# Nanobody replacements against *Thermomicrobium roseum* peptide deformylase

Target, peptide deformylase from *Thermomicrobium roseum*: MAVRTIITEGDPRLRQKAIRIRVVDEEVRQLARDLWDTVRAARGLGLAAPQIGVLRRIIVVAIPPDYVEEGDPGVELTLINPEIVRASGRQVGLEGCLSIPGWYGEVPRSMHVTVKALDLDGREVRVKGSGLLARVLQHEIDHLEGILFVDRIEDRSTLRYIPDEEEETAEAATGT

Starting nanobody, numbered sequentially along the chain: EVQLVESGGGVVQPGRSLRLSCAASGFTLSNYYMHWVRQAPGKGLEWIGNIRFSGSTDYNPSLKSLVTISRDDSTNTLYLQMNSLRAEDTAIYYCARERLGFSGPGEFDYWGKGTLVTVSS

Predicted structure:
Amino acid sequence: MAVRTIITEGDPRLRQKAIRIRVVDEEVRQLARDLWDTVRAARGLGLAAPQIGVLRRIIVVAIPPDYVEEGDPGVELTLINPEIVRASGRQVGLEGCLSIPGWYGEVPRSMHVTVKALDLDGREVRVKGSGLLARVLQHEIDHLEGILFVDRIEDRSTLRYIPDEEEETAEAATGT
Amino acid sequence: EVQLVESGGGVVQPGRSLRLSCAASGFTLSNYYMHWVRQAPGKGLEWIGNIRFSGSTDYNPSLKSLVTISRDDSTNTLYLQMNSLRAEDTAIYYCARERLGFSGPGEFDYWGKGTLVTVSS
């Protein structure tokens, strides 16, 4: 189990199509554990294998409890070969990406999606998501196609760099 | 340091209008989704609305005809205009900053201390 290096924009693997997983074996389960360790260490809401340099079709969704509303249990999913089989509605909201650190923009997405995938036992699952869950699913599945959220922005003026206050403070202390 | 300071509350008669302010410091207001939330005595938090990067707004459907959210980027100040005030609008009013990342209700990283509005004759 390991926290992996998250690759950033400029790495060509972020723009390549990930390869289907034919069998859910121990190598795939180890990859899933690495994705989980990595997304938790980065405090992200999701991660796709291409973001750790592995061109395989697996994503994790890590929405914490109480993130949407107090009392919500959160969502933890590991999805293999995920495919959107139904999409409806529209929402526009803010997105960021661990592979494009410090950049945020307003991204239109479907309000509702149904995703067909395999779980870690190789069983077929269907996940229905709305709102934030739908947004995270669409964002992570795009990574499997080499698509980044900046490609989906309709109003480019909303794409902005917002520096981390803690990193900015540390850099200032170092420079003085 | 990030700070949010609400002002403009007080006692007001039913049917009147009131504008609340939220002065922001330590960050650029227009780089965040900003929200107004209120809490009436003995009740839970009620979301009023937000304003986005672009200046676009969303409102709680039950309040949308009564409220307007705006901001002044030159003074880094958020506003809530409330019209036709009623006794049930008596509450502590808060401004809140949405955490950067994926948009979601209830993920506010900074809150003001609130300003009390009392609607009473």

All structures and binding outcomes here are computed predictions, and none comes from an assay.

## 1. N31P/Y33V/F102W/E107V

The predicted verdict on N31P/Y33V/F102W/E107V is a greatly impaired binder. Originally, CDR1 residues N31 and Y33 contact target I162 and L94/E106, respectively. In CDR3, F102 nestles among target L45, E95, L132, R135, V136 and H139, while E107 lies against target Y67. The mutant has no reliable pose, and no single replacement can be blamed.

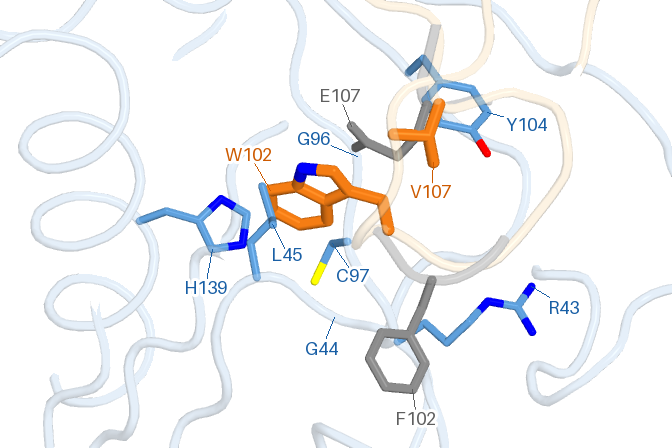
F102W and E107V near target R43, L45 and H139, with the old binder overlaid on the new pose (old side chains gray, new orange, target blue). Each close-up shows one of several predicted models, with close polar atoms joined by dashes; the text counts only contacts that most of the models share.

## 2. Y33R

Upon Y33R, the complex is predicted to form far less readily. The tyrosine rests on target L94 and E106 and hydrogen-bonds to the latter. Arginine could in principle pair with that glutamate but yields no dependable pose, suggesting that opposite charge cannot substitute for the ring's fit.

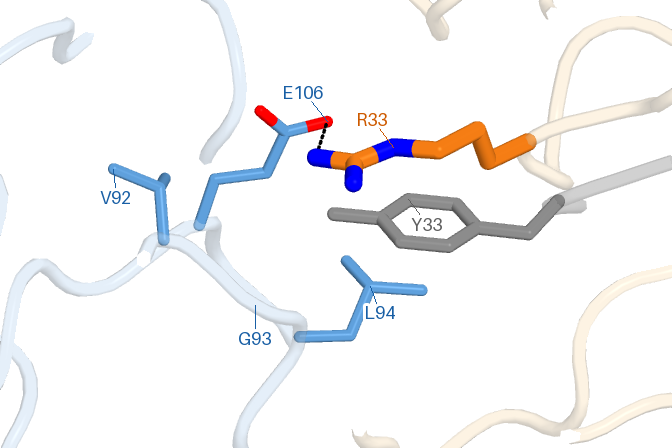
Y33R beside target V92, G93, L94 and E106.

## 3. S103I

Versus the current lead, S103I is expected to bind worse. This CDR3 serine hydrogen-bonds to the backbone of target L94. Isoleucine instead meets target E95, R135, V136, H139 and T176 in a shifted pose, and binder R97 loses its salt bridge to target E165. The lost polar bonds may outweigh the new packing.

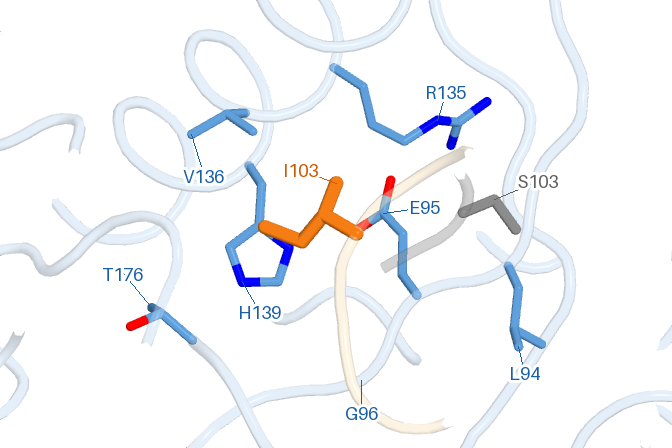
S103I near target L94, R135 and H139, with the old binder overlaid.

## 4. Y33H

The model says Y33H greatly weakens the interface. The mutant cannot be placed with confidence. Histidine is aromatic but shorter than tyrosine, and may be unable to span target L94 and E106.

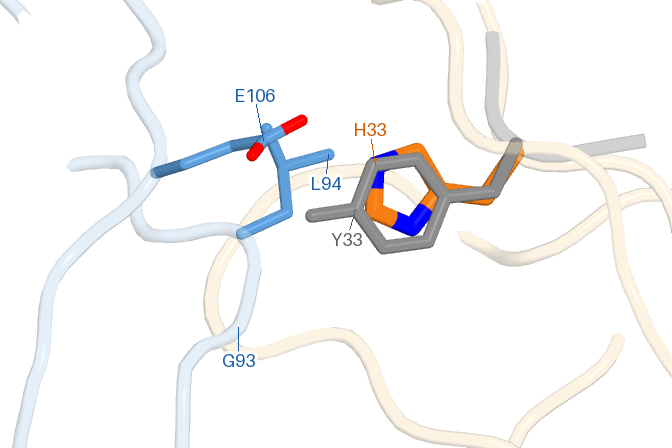
Y33H beside target G93, L94 and E106.

## 5. L100F

Modeling suggests that, upon L100F, the binder loses much of its affinity. The CDR3 leucine sits against target Y104 and I162. Phenylalanine gives no trustworthy pose, perhaps because a broad, rigid ring fits this hydrophobic patch poorly.

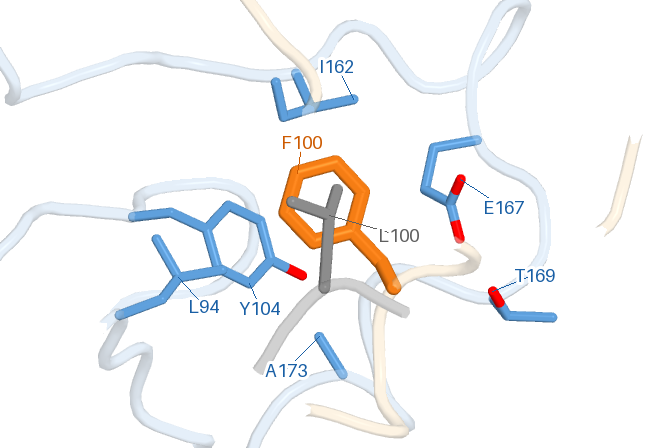
L100F near target L94, Y104 and I162.

## 6. F102G

For F102G, the computed verdict is a severely impaired binder. Glycine removes the ring lodged among target L45, V136, H139 and their neighbors, and no clear pose emerges. Lost packing and a more flexible CDR3 could both contribute.

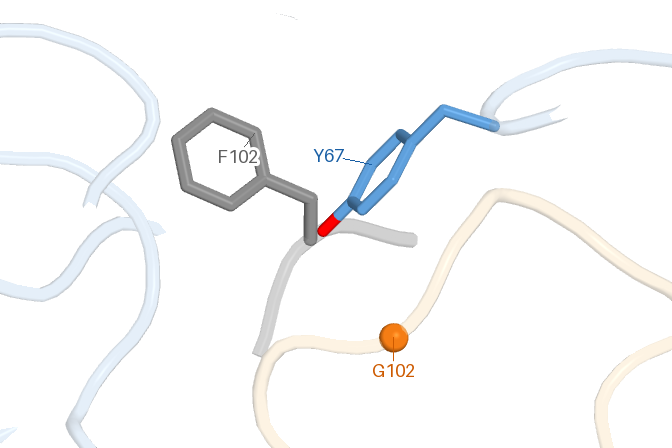
F102G and target Y67, with the old binder overlaid.

## 7. R52N

Upon R52N, the modeled complex forms less readily. The CDR2 arginine only grazes target E106, whereas asparagine hydrogen-bonds to it, and CDR1 gains bonds to target E166. However, binder R97 loses its salt bridge to target E165, and binder S103 its backbone pairing with target L94. These indirect losses may dominate.

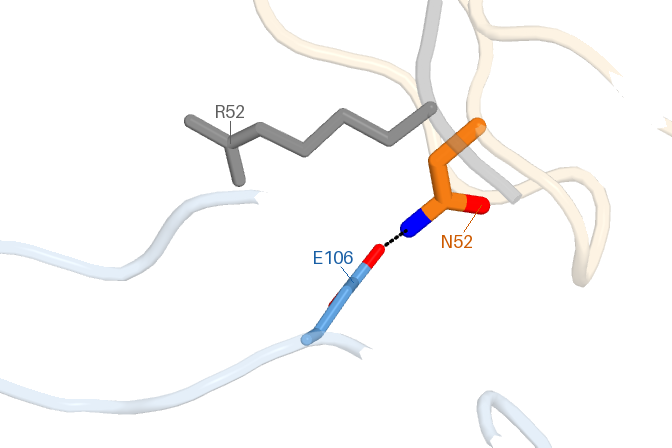
R52N beside target E106.

## 8. L100M

L100M is predicted to bind about as well as the current lead. Methionine keeps the contacts with target Y104 and I162 and adds L94, while gains and losses elsewhere appear to balance. A flexible hydrophobic chain seems tolerated where a ring is not. The starting design remains the lead.

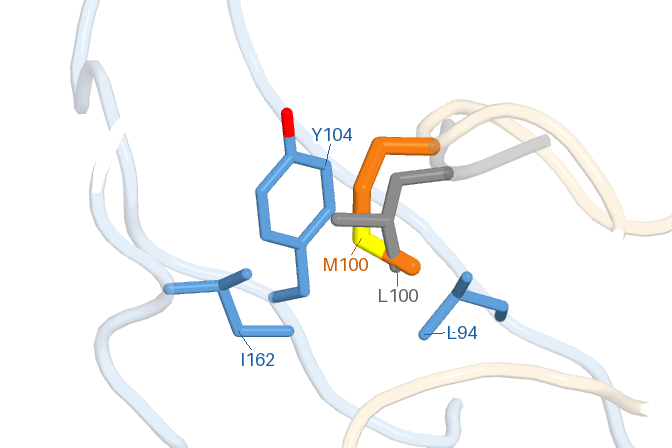
L100M among target L94, Y104 and I162.

## 9. S54Y/L100I/G101T/F102Y

According to the model, S54Y/L100I/G101T/F102Y sharply weakens the interface. Two packing residues change, and bulk is added at binder S54 and G101, which previously just brush target E106 and the L94–G96 stretch, respectively. Crowding is plausible, but the pose is uncertain and the effects cannot be separated.

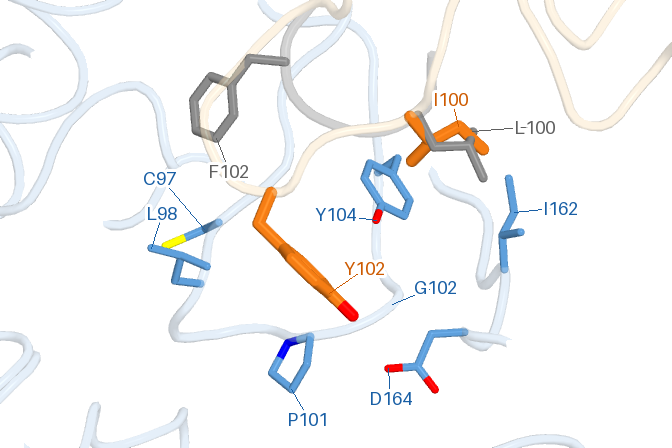
F102Y and L100I near target L98, Y104 and I162, with the old binder overlaid.

## 10. N31Y

Modeling suggests that N31Y costs the binder affinity. Asparagine lies against target I162, a surface that could also suit an aromatic ring. With no reliable pose for the mutant, the contacts leave the loss unexplained.

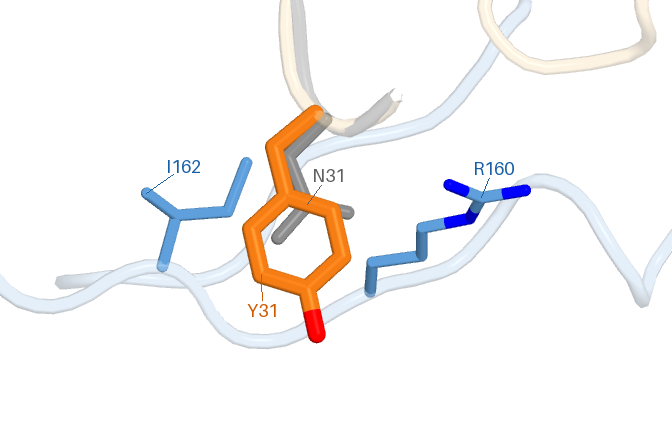
N31Y beside target R160 and I162.

## 11. F102P

The predicted verdict on F102P is an improved binder, which becomes the current lead. The pose shifts, and proline leaves the phenylalanine site to touch target R43 and L98, with a backbone hydrogen bond to target C97. Binder S103 trades its bonds to target L94 for one to L45, and binder G101 bonds to target Y104. Unlike glycine, proline may hold the loop in a useful alternative shape.

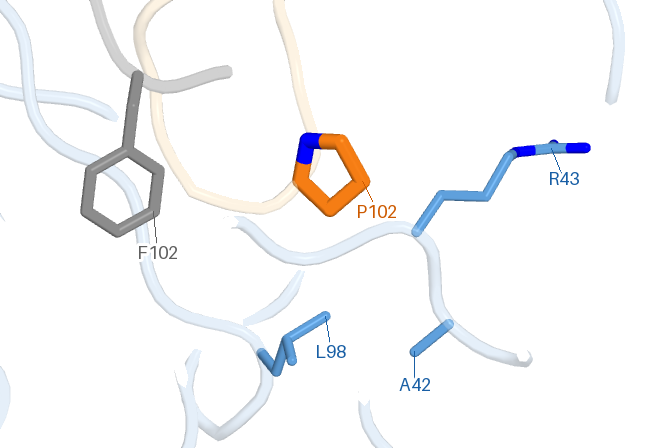
F102P near target A42, R43 and L98, with the old binder overlaid.

## 12. Y33H

Upon Y33H, now in the P102 background, the complex is predicted to form less readily. Tyrosine hydrogen-bonds to target E106 and the L94 backbone, while histidine only rests on target G93 and L94. Binder F53 and S54 gain contacts with target E106, apparently without making up for the shorter side chain.

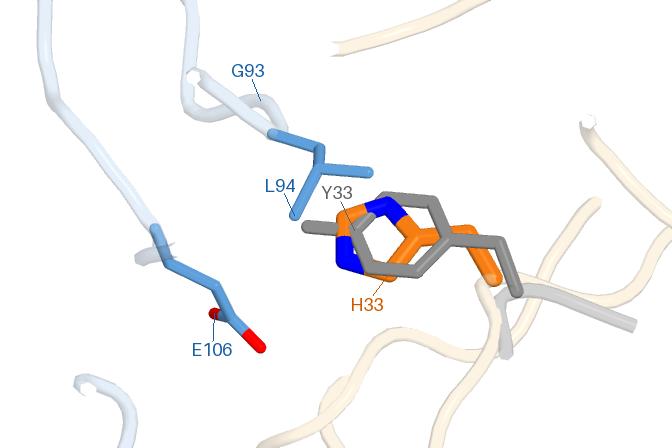
Y33H with target G93, L94 and E106.

## 13. P105E

Versus the current lead, P105E is expected to bind far worse. This CDR3 proline lies against target L45 and L132, and its backbone bonds to target Y67. Glutamate gives no dependable pose, possibly because it loosens the loop and brings charge to a nonpolar patch.

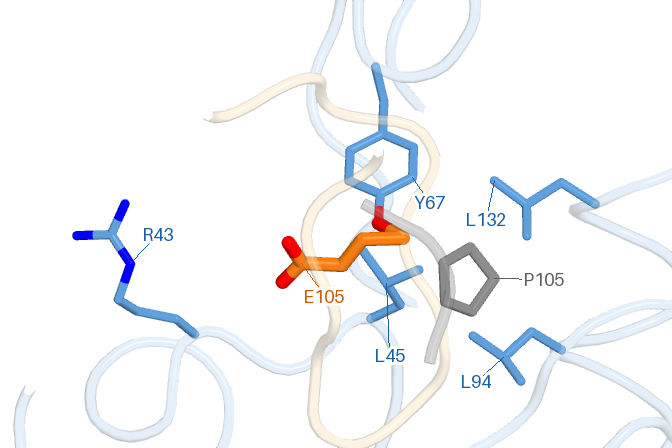
P105E near target L45, Y67 and L132.

## 14. F53L

The model says F53L strengthens the interface, and the replacement joins F102P in the lead. The CDR2 leucine gives up the ring's contacts with target Y104 and I162 but keeps those with L94 and R160, along with backbone bonds to target E106 and R160. Binder S54 gains a hydrogen bond to target E106, so the smaller side chain may let CDR2 settle better.

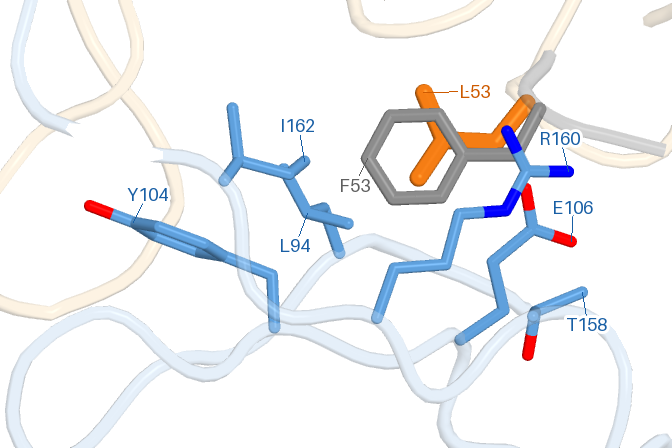
F53L near target L94, E106, R160 and I162.

## 15. P102F/P105R/G106R/E107R

Modeling suggests that, upon P102F/P105R/G106R/E107R, the binder gains affinity, and this mutant becomes the current lead. In a shifted pose, the restored F102 returns to its earlier site and pairs its backbone with that of target L45. Binder R106 contacts target D66, while R107 lies against target Y67 and bonds to its backbone. Binder R105 only skims target P64–Y67.

The backbones of binder S103 and G104 also gain bonds to target Y67 and R43, respectively. Positive charge may suit the acidic loop around target D66, although no new salt bridge appears and no replacement can be credited alone.

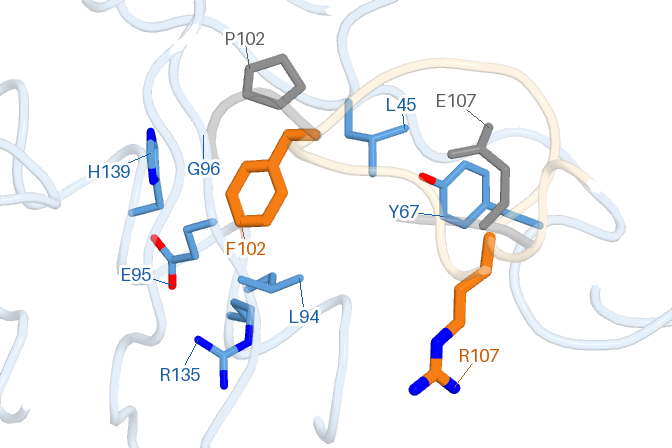
P102F and E107R near target L45, Y67, R135 and H139, with the old binder overlaid.

## 16. G101V

For G101V, the computed verdict is an impaired binder. Glycine lightly touches target Y67, G96 and Y104, whereas valine meets target A170–A173 in a shifted pose. Binder N31 and L100 lose target I162, and binder F102 loses its backbone bond to target L45. The lead's pose may leave little room for a side chain here.

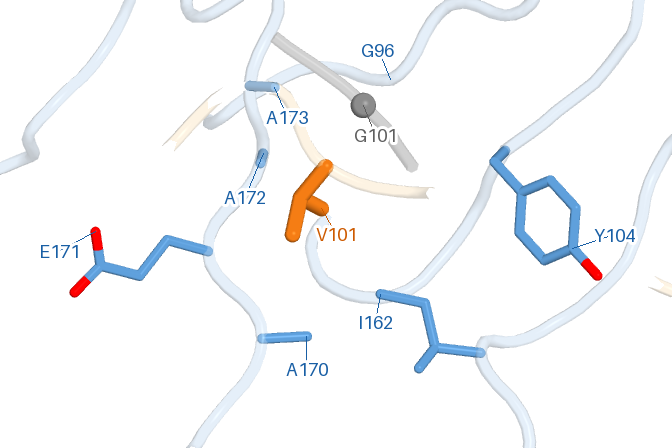
G101V with target G96, Y104, I162 and A170–A173.

## 17. Y33I

Upon Y33I, the modeled complex forms less readily. Isoleucine retains contact with target G93 and L94 but not E106, which binder R52 and S54 engage through new polar bonds. As with histidine, the result suggests that tyrosine's reach across this surface matters.

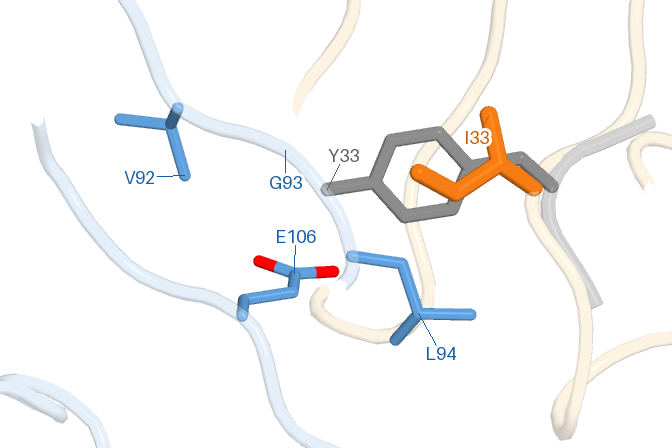
Y33I beside target V92, G93, L94 and E106.

## Final design and target preferences

The best design is mutant 15, which carries F53L/P105R/G106R/E107R relative to the start and is predicted to bind far better, with a confidently modeled interface.

Final sequence: EVQLVESGGGVVQPGRSLRLSCAASGFTLSNYYMHWVRQAPGKGLEWIGNIRLSGSTDYNPSLKSLVTISRDDSTNTLYLQMNSLRAEDTAIYYCARERLGFSGRRRFDYWGKGTLVTVSS

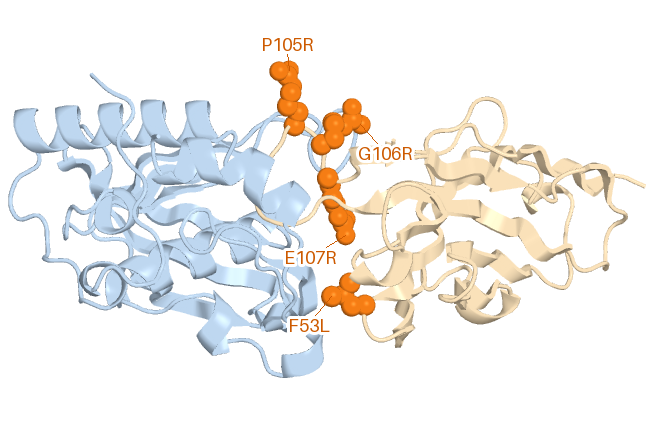
The final complex, with the target pale blue, the binder pale orange and side chains that differ from the start as orange spheres.

The predictions favor tyrosine at binder position 33, spanning target L94 and E106, and leucine at 53, against target L94 and R160. Binder position 100 suits leucine or methionine against target Y104 and I162. At binder 102, phenylalanine fills the site lined by target L45, V136 and H139, although proline, in another pose, does better before the arginines are added.

The favored CDR3 also makes backbone hydrogen bonds to target R43, L45 and Y67, with arginines at 105–107 that are supported only as a group. Binder N31, R52, G101 and S103 appear worth keeping, as does the salt bridge from R97 to target E165.

The predictions disfavor arginine, histidine or isoleucine at binder position 33, phenylalanine at 100, glycine at 102, β-branched hydrophobic residues at 101 or 103, and glutamate at 105.